# Reading an antibody interface with YbgF

The starting design is an antibody Fv set against a largely helical surface of YbgF, a bacterial Tol-Pal system protein.

Target: MTGDANTDYNAAIALVKDASRQDDAMVAFQNFVKKYPDSTYQPNANYWLGQLNYNKGKKDDAAFYFASVGEELPEIAKSA

Starting design: VH: QITLKESGPTLVKPTQTLTLTCTVSGFSLTDYNVHWIRQPPGKALEWLGVIFIFGFKRYNAAFMSRLTITKDNSKNQVVLTMNNMDPVDTATYYCARTDELSQYLDYWGQGTLVTVSS VL: DIQMTQSPSSLSASVGDRVTITCKASQDIGNMLAWYQQKPGKAPKLLIYDASNRYTGVPDRFSGSGYGTDFTFTISSLQPEDIATYFCQQANIFPFTFGQGTKLEIK

Predicted complex (target, then binder):
């Protein structure tokens, strides 16, 4: 990892696109979400982790990562 | 044959709530994410949000306060609800799908024009 | 949000011409770029994904290239049925964003 979230995210994406490297993609996104907890890429990284786990049959892990992708405004904004 | 079709009202008054239903066929909502996109007349497409295979959602921040996407996998339906409609929300509304490892919209519905006018 | 800027906004060309449209992203999106064709009154149709891959059933005259921020879409020999608006979409980060489109007309 390079210390730049955009560069590290795009490197992980390149692994996803290589069918022989999807286990490496999993590790790359796991490291990404730990290294960049405030990155605007967090929802996308969790989406990829969800899909990669789903494709490996790890449905509970997939559901965990997909839950981290969701974003809704707080209920305060809807009730105002 | 893979199809998506939007249905709902074509005329909505300002402040009312829009509800559109996307009915899908030829694929399962347990395997494919579904997005809502709109196109104001003569303007660029705007992504509204997505509902994922497990039912979690992500919305465009510009619409997030008044937008809800839900689905019923057994009915093959995805529902868009948008509160507090305004004339600037006049657009053709599309639903479209992406596959699990792609973020590209490979099949689109035909779209439905929604006009917001007094 | 990633801004996608297309040029030109409109283009007039003759049957048989080579047509080139560009799309620029406001930040590095890798190869996560798609091109769509939209005919009047119709939904968009996916032509190119991952910057350079033709979608199933798309004729060979359509191609794409680029990586990072600068992307090119080419029609090698314009046909009459290619009259449409063409636009790019980045799929790198939410929210997905689209170019404003290039309207292609036949002279």
């Amino acid at each position: 990892m390079t210390g730049d979230a955009n560069t590290d995210y795009n490197a992980a994406i390149a692994l996803v696109k290589d069918a022989s490297r999807q286990d490496d993609a999993m590790v790359a996104f796991q490291n990404f979400v730990k290294k960049y907890p405030d990155s605007t890429y967090q929802p996308n990284a969790n989406y990829w982790l969800g899909q990669l786990n789903y494709n490996k049959g790890k449905k509970d892990d997939a559901a965990f990562y997909f839950a981290s992708v969701g974003e809704e405004l707080p209920e305060i904004a809807k009730s105002a | 044959q893979i199809t998506l079709k939007e249905s709902g009202p074509t005329l909505v008054k300002p402040t009312q709530t829009l509800t559109l239903t996307c009915t899908v066929s030829g694929f399962s909502l347990t395997d494919y994410n579904v997005h809502w996109i709109r196109q104001p007349p003569g303007k660029a497409l705007e992504w509204l949000g997505v509902i994922f295979i497990f039912g979690f959602k992500r919305y465009n921040a510009a619409f997030m306060s008044r937008l809800t996407i839900t689905k019923d996998n057994s009915k093959n339906q995805v529902v868009l609800t948008m509160n507090n409609m305004d004339p600037v929300d006049t657009a053709t509304y599309y639903c479209a799908r992406t596959d699990e490892l792609s973020q590209y919209l490979d099949y689109w519905g035909q779209g439905t024009l929604v006009t917001v006018s007094s | 949000d990633i801004q996608m800027t297309q040029s030109p906004s409109s283009l007039s060309a003759s049957v048989g011409d080579r047509v080139t449209i560009t799309c620029k992203a406001s930040q590095d999106i890798g190869n996560m770029l798609a091109w769509y064709q939209q005919k009047p009154g119709k939904a968009p149709k996916l032509l190119i994904y991952d910057a350079s891959n033709r979608y199933t059933g798309v004729p060979d005259r359509f191609s794409g290239s680029g990586y990072g921020t600068d992307f090119t879409f080419t029609i090698s020999s314009l046909q009459p049925e290619d009259i449409a608006t063409y636009f790019c979409q980045q799929a790198n980060i939410f929210p997905f964003t689209f170019g404003q489109g290039t309207k292609l007309e036949i002279k």

Numbering is sequential along each chain. CDR-H2 covers the target around F66, CDR-H3 meets target Y47 and W48, and CDR-L3 lies along target T40, Y41 and N44. All structures and outcomes here are computed rather than measured, with each effect judged by comparing predicted interfaces. Each mutant is made from and compared with the reference, the best design so far.

## CDR-H2 and CDR-L3

Heavy-chain F54 rests on target A62, A63 and F66, light-chain I93 on target T40 and Y41, and light-chain F94 on target N44, which its backbone also hydrogen-bonds. What does heavy-chain F54D with light-chain I93F/F94I do?

Result: The mutant ranks far worse and cannot be placed reliably. A charge on the nonpolar patch is one plausible cause.

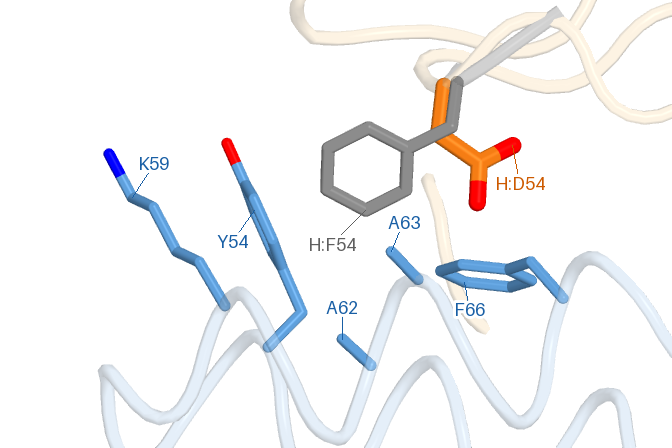
Heavy-chain F54D (old side chain gray, new orange) overlaid on the reference pose, with target Y54, K59, A62, A63 and F66 in blue. Each close-up shows one of several predicted models, with close polar atoms joined by dashes; the description keeps to bonds found in a majority of the models.

Light-chain I29 grazes target N10, and light-chain M32 leans on target I13. What if light-chain I29H/M32F joins heavy-chain F54E, over target F66?

Result: It ranks worse, with an uncertain pose. Both acidic replacements suggest that this patch prefers a hydrophobic partner, though neither is tested alone.

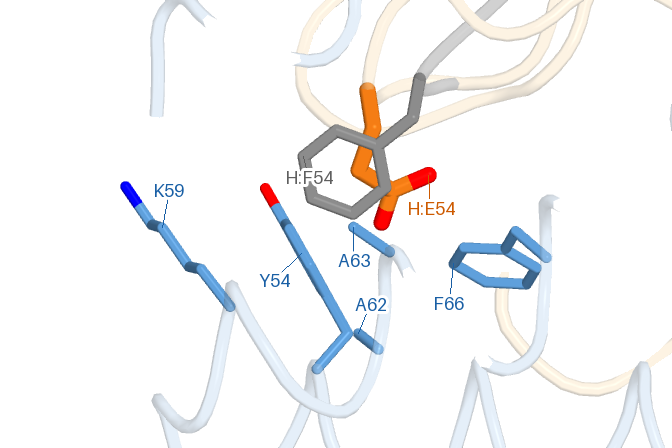
Heavy-chain F54E beside target A62, A63 and F66.

Heavy-chain D99 only brushes target Y47. How does heavy-chain D99L fare with light-chain F94K, which replaces the ring against target N44?

Result: The pair ranks far worse, and no dependable pose emerges. A flexible, charged lysine probably substitutes poorly for a flat ring.

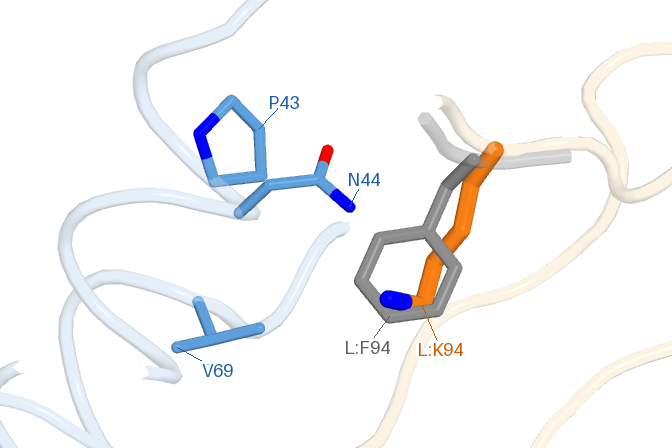
Light-chain F94K overlaid on the reference pose, near target P43, N44 and V69.

Heavy-chain F52 lies against target Y47 and V69. What happens when heavy-chain F52T accompanies light-chain F94K?

Result: This also ranks far worse, its placement unresolved. The shared lysine is a suspect, although threonine may sacrifice packing too.

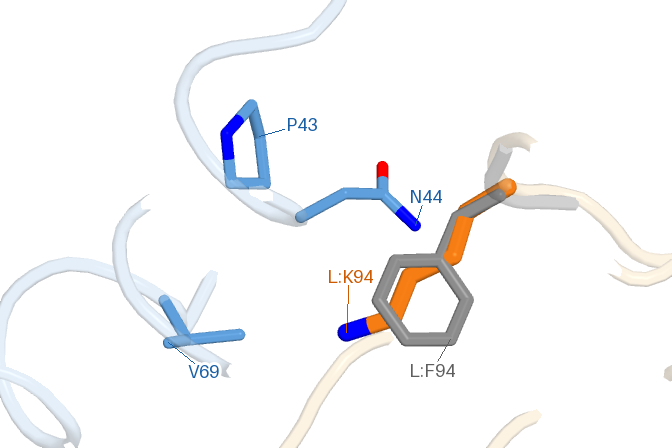
Light-chain F94K on the reference pose, with target P43, N44 and V69.

Light-chain N92 hydrogen-bonds to target N10 and Y41, and through its backbone to target Y9. What about light-chain N92G with heavy-chain F52N, beside target Y47?

Result: The mutant ranks far worse, leaving no trustworthy contacts to read. Glycine cannot make side-chain hydrogen bonds, and asparagine offers little hydrophobic surface, so either could contribute.

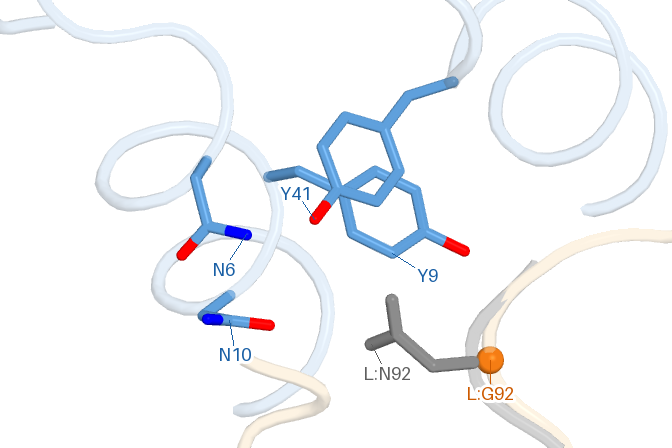
Light-chain N92G among target N6, Y9, N10 and Y41.

## CDR-H3 and CDR-L3

Heavy-chain T30 skims target Y54, while heavy-chain Q103 lies against target Y47 and W48. How does heavy-chain T30S/Q103R fare with light-chain F94P, at target N44?

Result: It ranks far worse, without a reliable pose. Proline removes both the ring and the backbone NH, and arginine may crowd the target's aromatics.

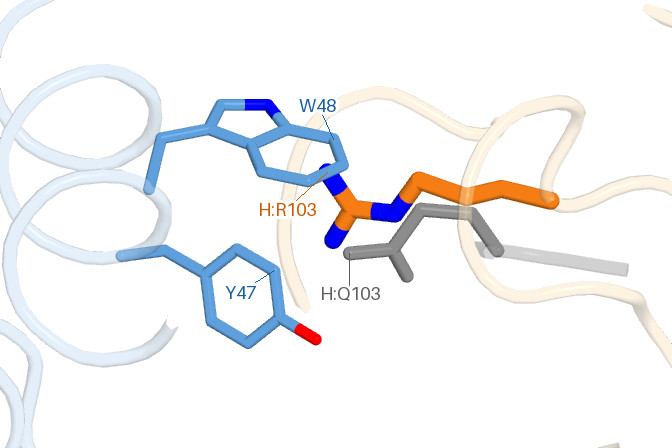
Heavy-chain Q103R beside target Y47 and W48.

Heavy-chain F56 covers target F66 and A67, and heavy-chain L101 lightly touches target Q22, W48, Q51 and N55. What comes of heavy-chain F56Y/L101F?

Result: The mutant ranks about the same, so the reference stays. The tyrosine keeps the old contacts, and the phenylalanine settles against target V16, W48, Q51 and N55. Added contact evidently need not improve a design.

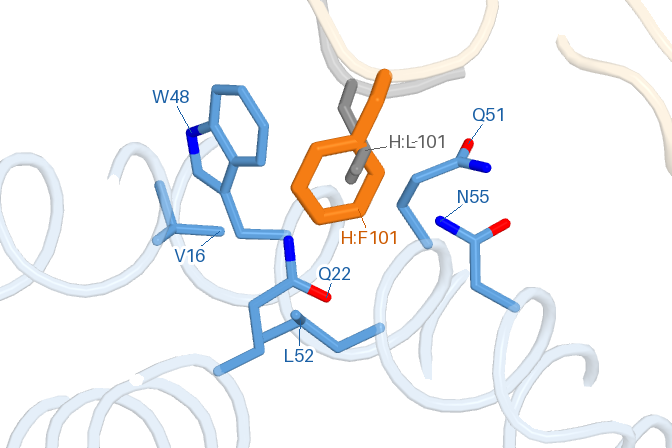
Heavy-chain L101F near target V16, W48, Q51 and N55.

What does light-chain I93L/F94E do to the stretch resting on target T40, Y41 and N44?

Result: It ranks far worse, and its pose is doubtful. Trading a ring for a charge seems the larger disturbance, but leucine's different branching could matter too.

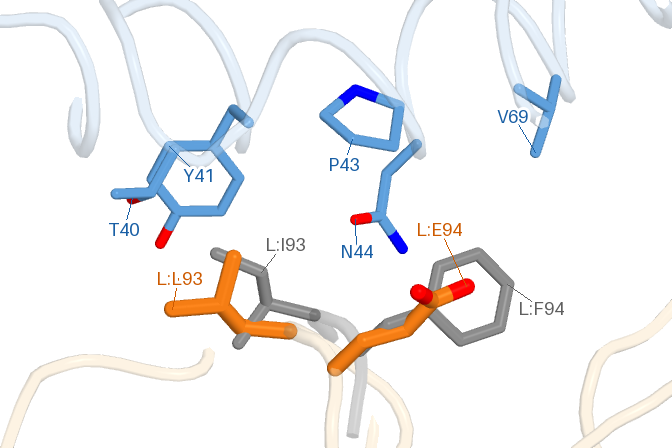
Light-chain I93L/F94E overlaid on the reference pose, near target T40, Y41 and N44.

## Around target Y47

Heavy-chain N33 hydrogen-bonds to target Y47, and heavy-chain I53 sits against target Y54 and F66. Where does heavy-chain N33D/I53Y rank?

Result: It ranks better and becomes the reference. The aspartate only grazes target Y47, while the tyrosine keeps target F66 and both contacts and hydrogen-bonds to target Q51. Heavy-chain F54 shifts from target A62 and A63 to Y47, and heavy-chain F56 gains target L73 and P74. Tyrosine's ring and polar tip plausibly suit this mixed surface, though its effect is not isolated.

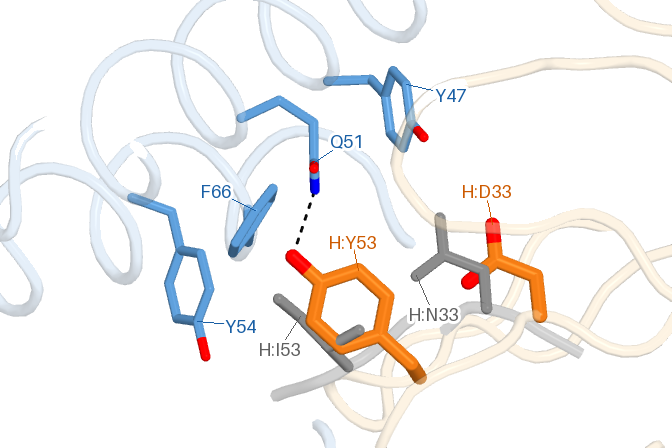
Heavy-chain N33D/I53Y with target Y47, Q51, Y54 and F66.

Heavy-chain F52 still meets target Y47 and V69, and light-chain F94 meets target N44. What about heavy-chain F52I with light-chain F94Y?

Result: The pair ranks better and is carried forward. The isoleucine contacts target Y47 and F66, while the tyrosine spans target P43, N44 and V69 and retains the backbone bond. Heavy-chain D33 now hydrogen-bonds to target Y47, and heavy-chain Y53 reaches target Y54, but the contacts just gained by heavy-chain F54 and F56 disappear. The mutations may be complementary, with the light chain taking over target V69.

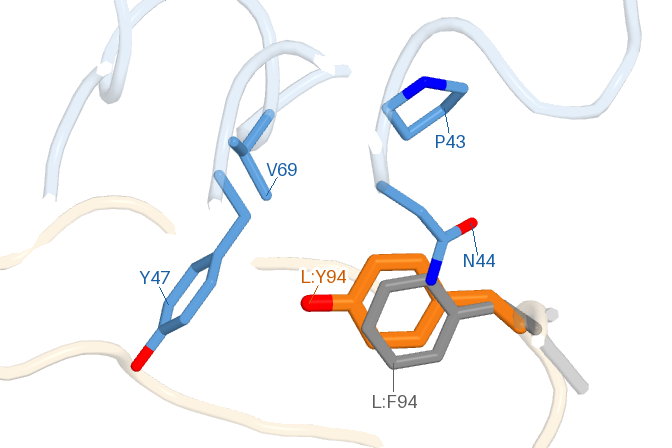
Light-chain F94Y with target P43, N44, Y47 and V69.

## The light-chain loops

Heavy-chain L101 now has no consistent partner. Light-chain N92 bonds to target Y9, N10 and Y41, and light-chain I93 rests on target T40 and Y41. What does heavy-chain L101A with light-chain N92I/I93H do?

Result: It ranks far worse and sits differently. The alanine's backbone bonds to target N10 and Y41, the isoleucine's backbone to that of target T40, and the histidine to the backbone of target D38. Losing the asparagine's hydrogen bonds may release the earlier pose.

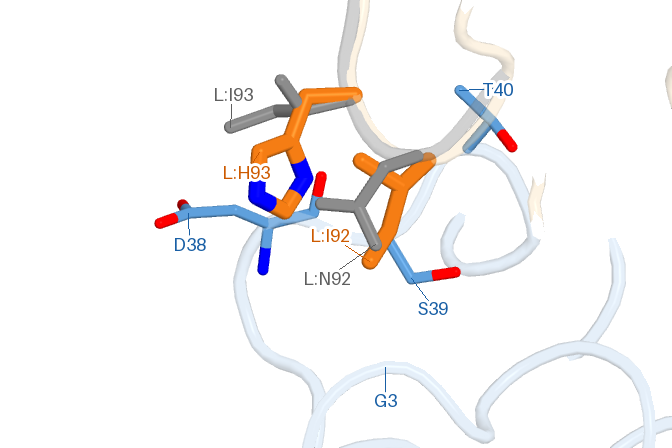
Light-chain N92I/I93H near target D38, S39 and T40, with the reference overlaid on the new pose.

The backbone of light-chain D28 bonds to target N6 and N10, while light-chain Y94 covers target P43, N44 and V69. How does light-chain D28E/Y94V fare?

Result: This mutant ranks far worse, with no credible placement. Glutamate could in principle preserve backbone bonds, making the lost ring the likelier cause.

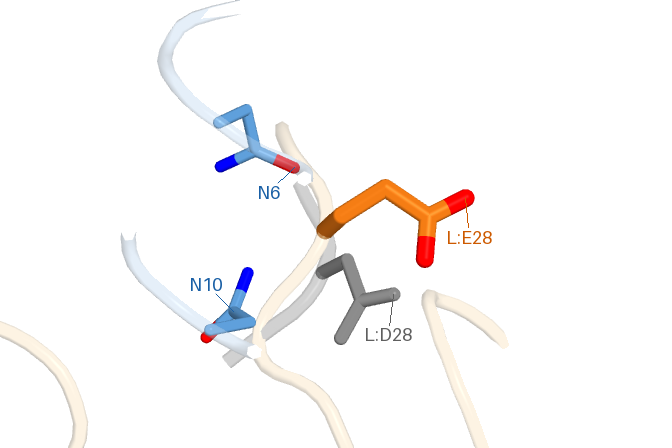
Light-chain D28E beside target N6 and N10.

What if heavy-chain L101I, at a position without steady contact, accompanies light-chain Y94F, on the ring beside target V69?

Result: It ranks worse. The isoleucine just brushes target W48, and light-chain M32 gains target K17. The phenylalanine keeps target P43 and N44 but loses V69, suggesting that the hydroxyl provides useful reach.

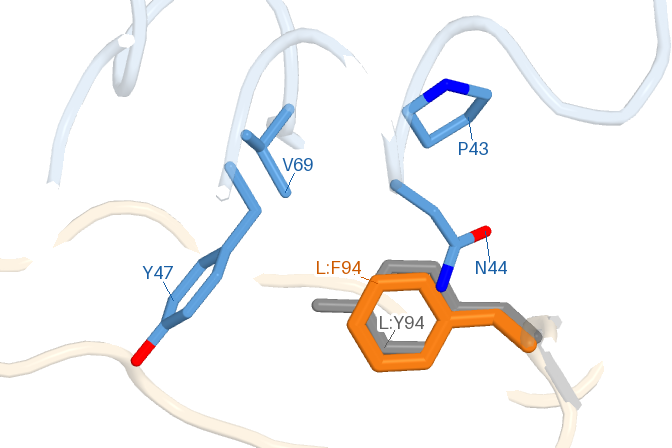
Light-chain Y94F with target P43, N44, Y47 and V69.

Light-chain D50 forms a salt bridge with target K17, and light-chain N92 bonds to target Y9, N10 and Y41. What follows from light-chain D50S/N92E?

Result: The mutant ranks worse and adopts another pose. The serine skims target N6, and the glutamate bonds to target T40, backbone to backbone. Either lost polar interaction may have helped orient the antibody.

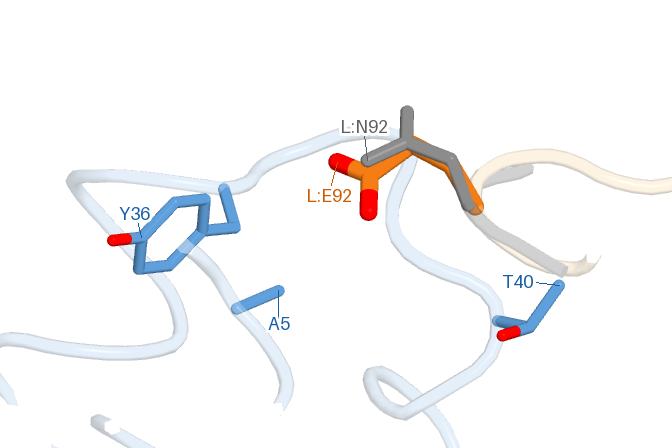
Light-chain N92E near target A5, Y36 and T40, with the reference overlaid on the new pose.

## CDR-H3 and neighboring loops

Heavy-chain E100 makes only glancing contact with target Q51. How does heavy-chain E100D fare with light-chain Y94F, next to target V69?

Result: The combination ranks worse. The aspartate remains marginal, light-chain M32 again gains target K17, and the ring again loses target V69. That repetition strengthens the case for the hydroxyl.

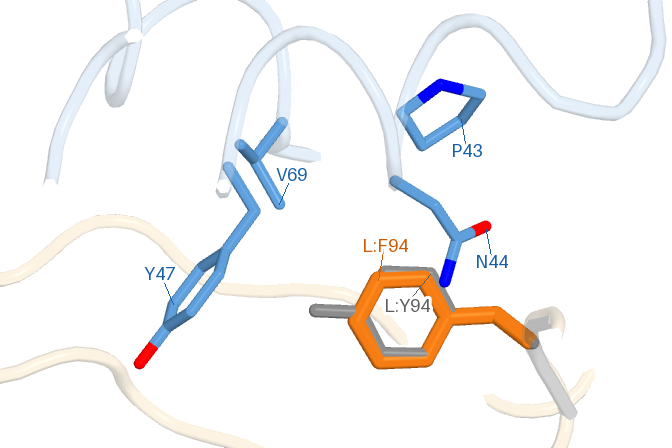
Light-chain Y94F beside target P43, N44, Y47 and V69.

Heavy-chain D31 and L105 lack steady target contacts, and heavy-chain S102 grazes target K17. What does heavy-chain D31S/S102G/L105F do?

Result: It ranks better and becomes the reference. The glycine brushes target Y47 and Q51, while the other two still lack partners. Heavy-chain L101 gains target W48, and heavy-chain Q103 loses target Y47. These contacts do not clearly explain the gain, though CDR-H3 may settle differently.

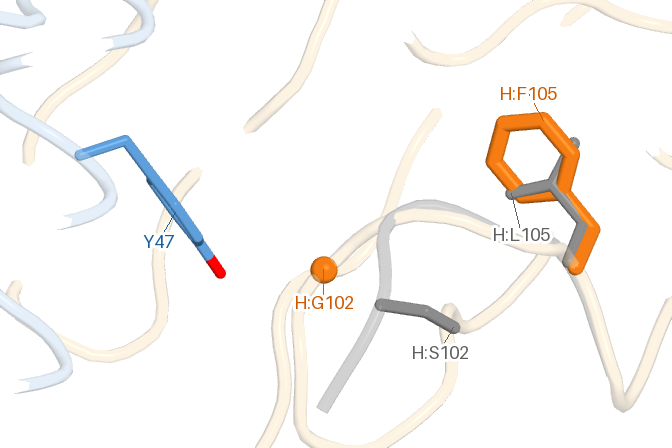
Heavy-chain S102G/L105F and target Y47, with the reference overlaid on the new pose.

Heavy-chain I52 contacts target Y47 and F66, the backbone of heavy-chain E100 now bonds to target Q51, and light-chain Y94 spans target P43, N44 and V69. What about heavy-chain I52Y/E100D with light-chain Y94F?

Result: The mutant ranks far worse. The new tyrosine meets target Y47 and V69, the aspartate disengages, and the phenylalanine scarcely reaches target N44. Despite gains elsewhere, heavy-chain D33 loses target Y47 and heavy-chain Y53 loses target Y54. Extra bulk at heavy-chain position 52 may displace its neighbors.

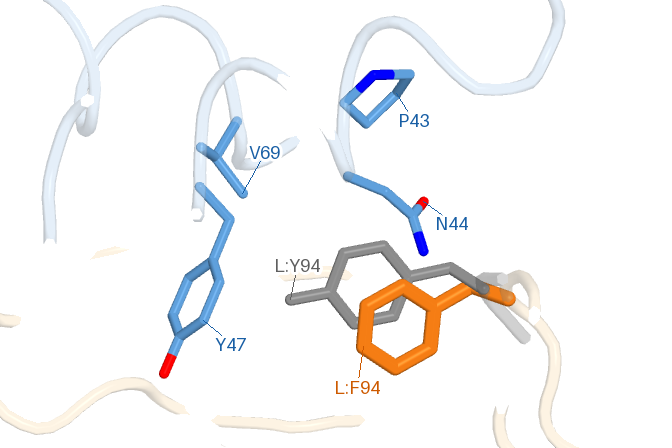
Light-chain Y94F near target P43, N44, Y47 and V69.

Light-chain I93 lies on target T40 and Y41, and light-chain F96 lightly touches target N44. Where does light-chain I93N/F96Y rank?

Result: It ranks far worse, with an unresolved pose. Lost hydrophobic packing or a poorly accommodated hydroxyl could be responsible.

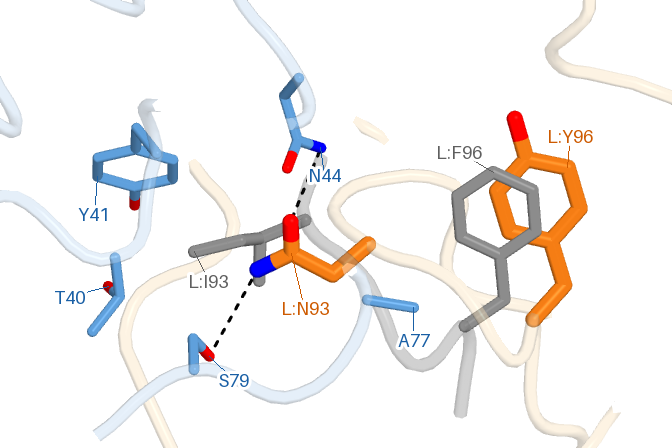
Light-chain I93N/F96Y near target T40, Y41 and N44.

## The whole interface

The best design carries heavy-chain D31S/N33D/F52I/I53Y/S102G/L105F and light-chain F94Y. It ranks far better than the start, and its interface is predicted with confidence.

Final design: VH: QITLKESGPTLVKPTQTLTLTCTVSGFSLTSYDVHWIRQPPGKALEWLGVIIYFGFKRYNAAFMSRLTITKDNSKNQVVLTMNNMDPVDTATYYCARTDELGQYFDYWGQGTLVTVSS VL: DIQMTQSPSSLSASVGDRVTITCKASQDIGNMLAWYQQKPGKAPKLLIYDASNRYTGVPDRFSGSGYGTDFTFTISSLQPEDIATYFCQQANIYPFTFGQGTKLEIK

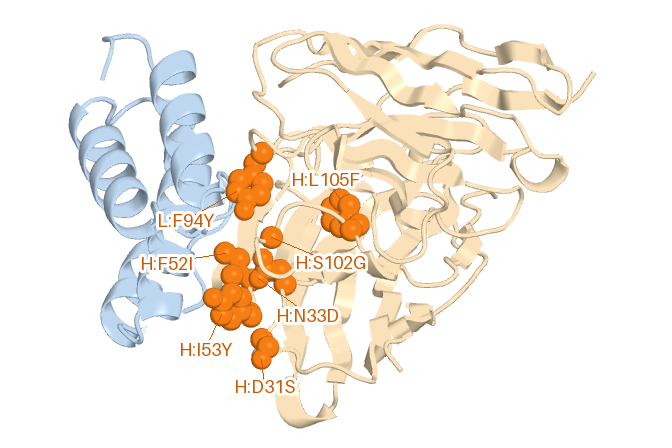
The final complex, with the target pale blue, the antibody pale orange and mutated side chains as orange spheres.

On the heavy chain, the predictions favor hydrophobic coverage of target F66 by I52, Y53, F54 and F56. Polar groups border that patch: heavy-chain D33 bonds to target Y47, heavy-chain Y53 bonds to target Q51, and heavy-chain R58 pairs with target E71.

On the light chain, they favor an aromatic at 94, preferably tyrosine reaching target V69, and isoleucine at 93 against target T40 and Y41. They also favor keeping asparagine at 92 for target N10 and Y41, and aspartate at 50 opposite target K17.

They disfavor nonaromatic residues at light-chain 94, acids at heavy-chain 54 and small polar residues at heavy-chain 52. Because every mutant combines mutations, each single-position preference remains an inference.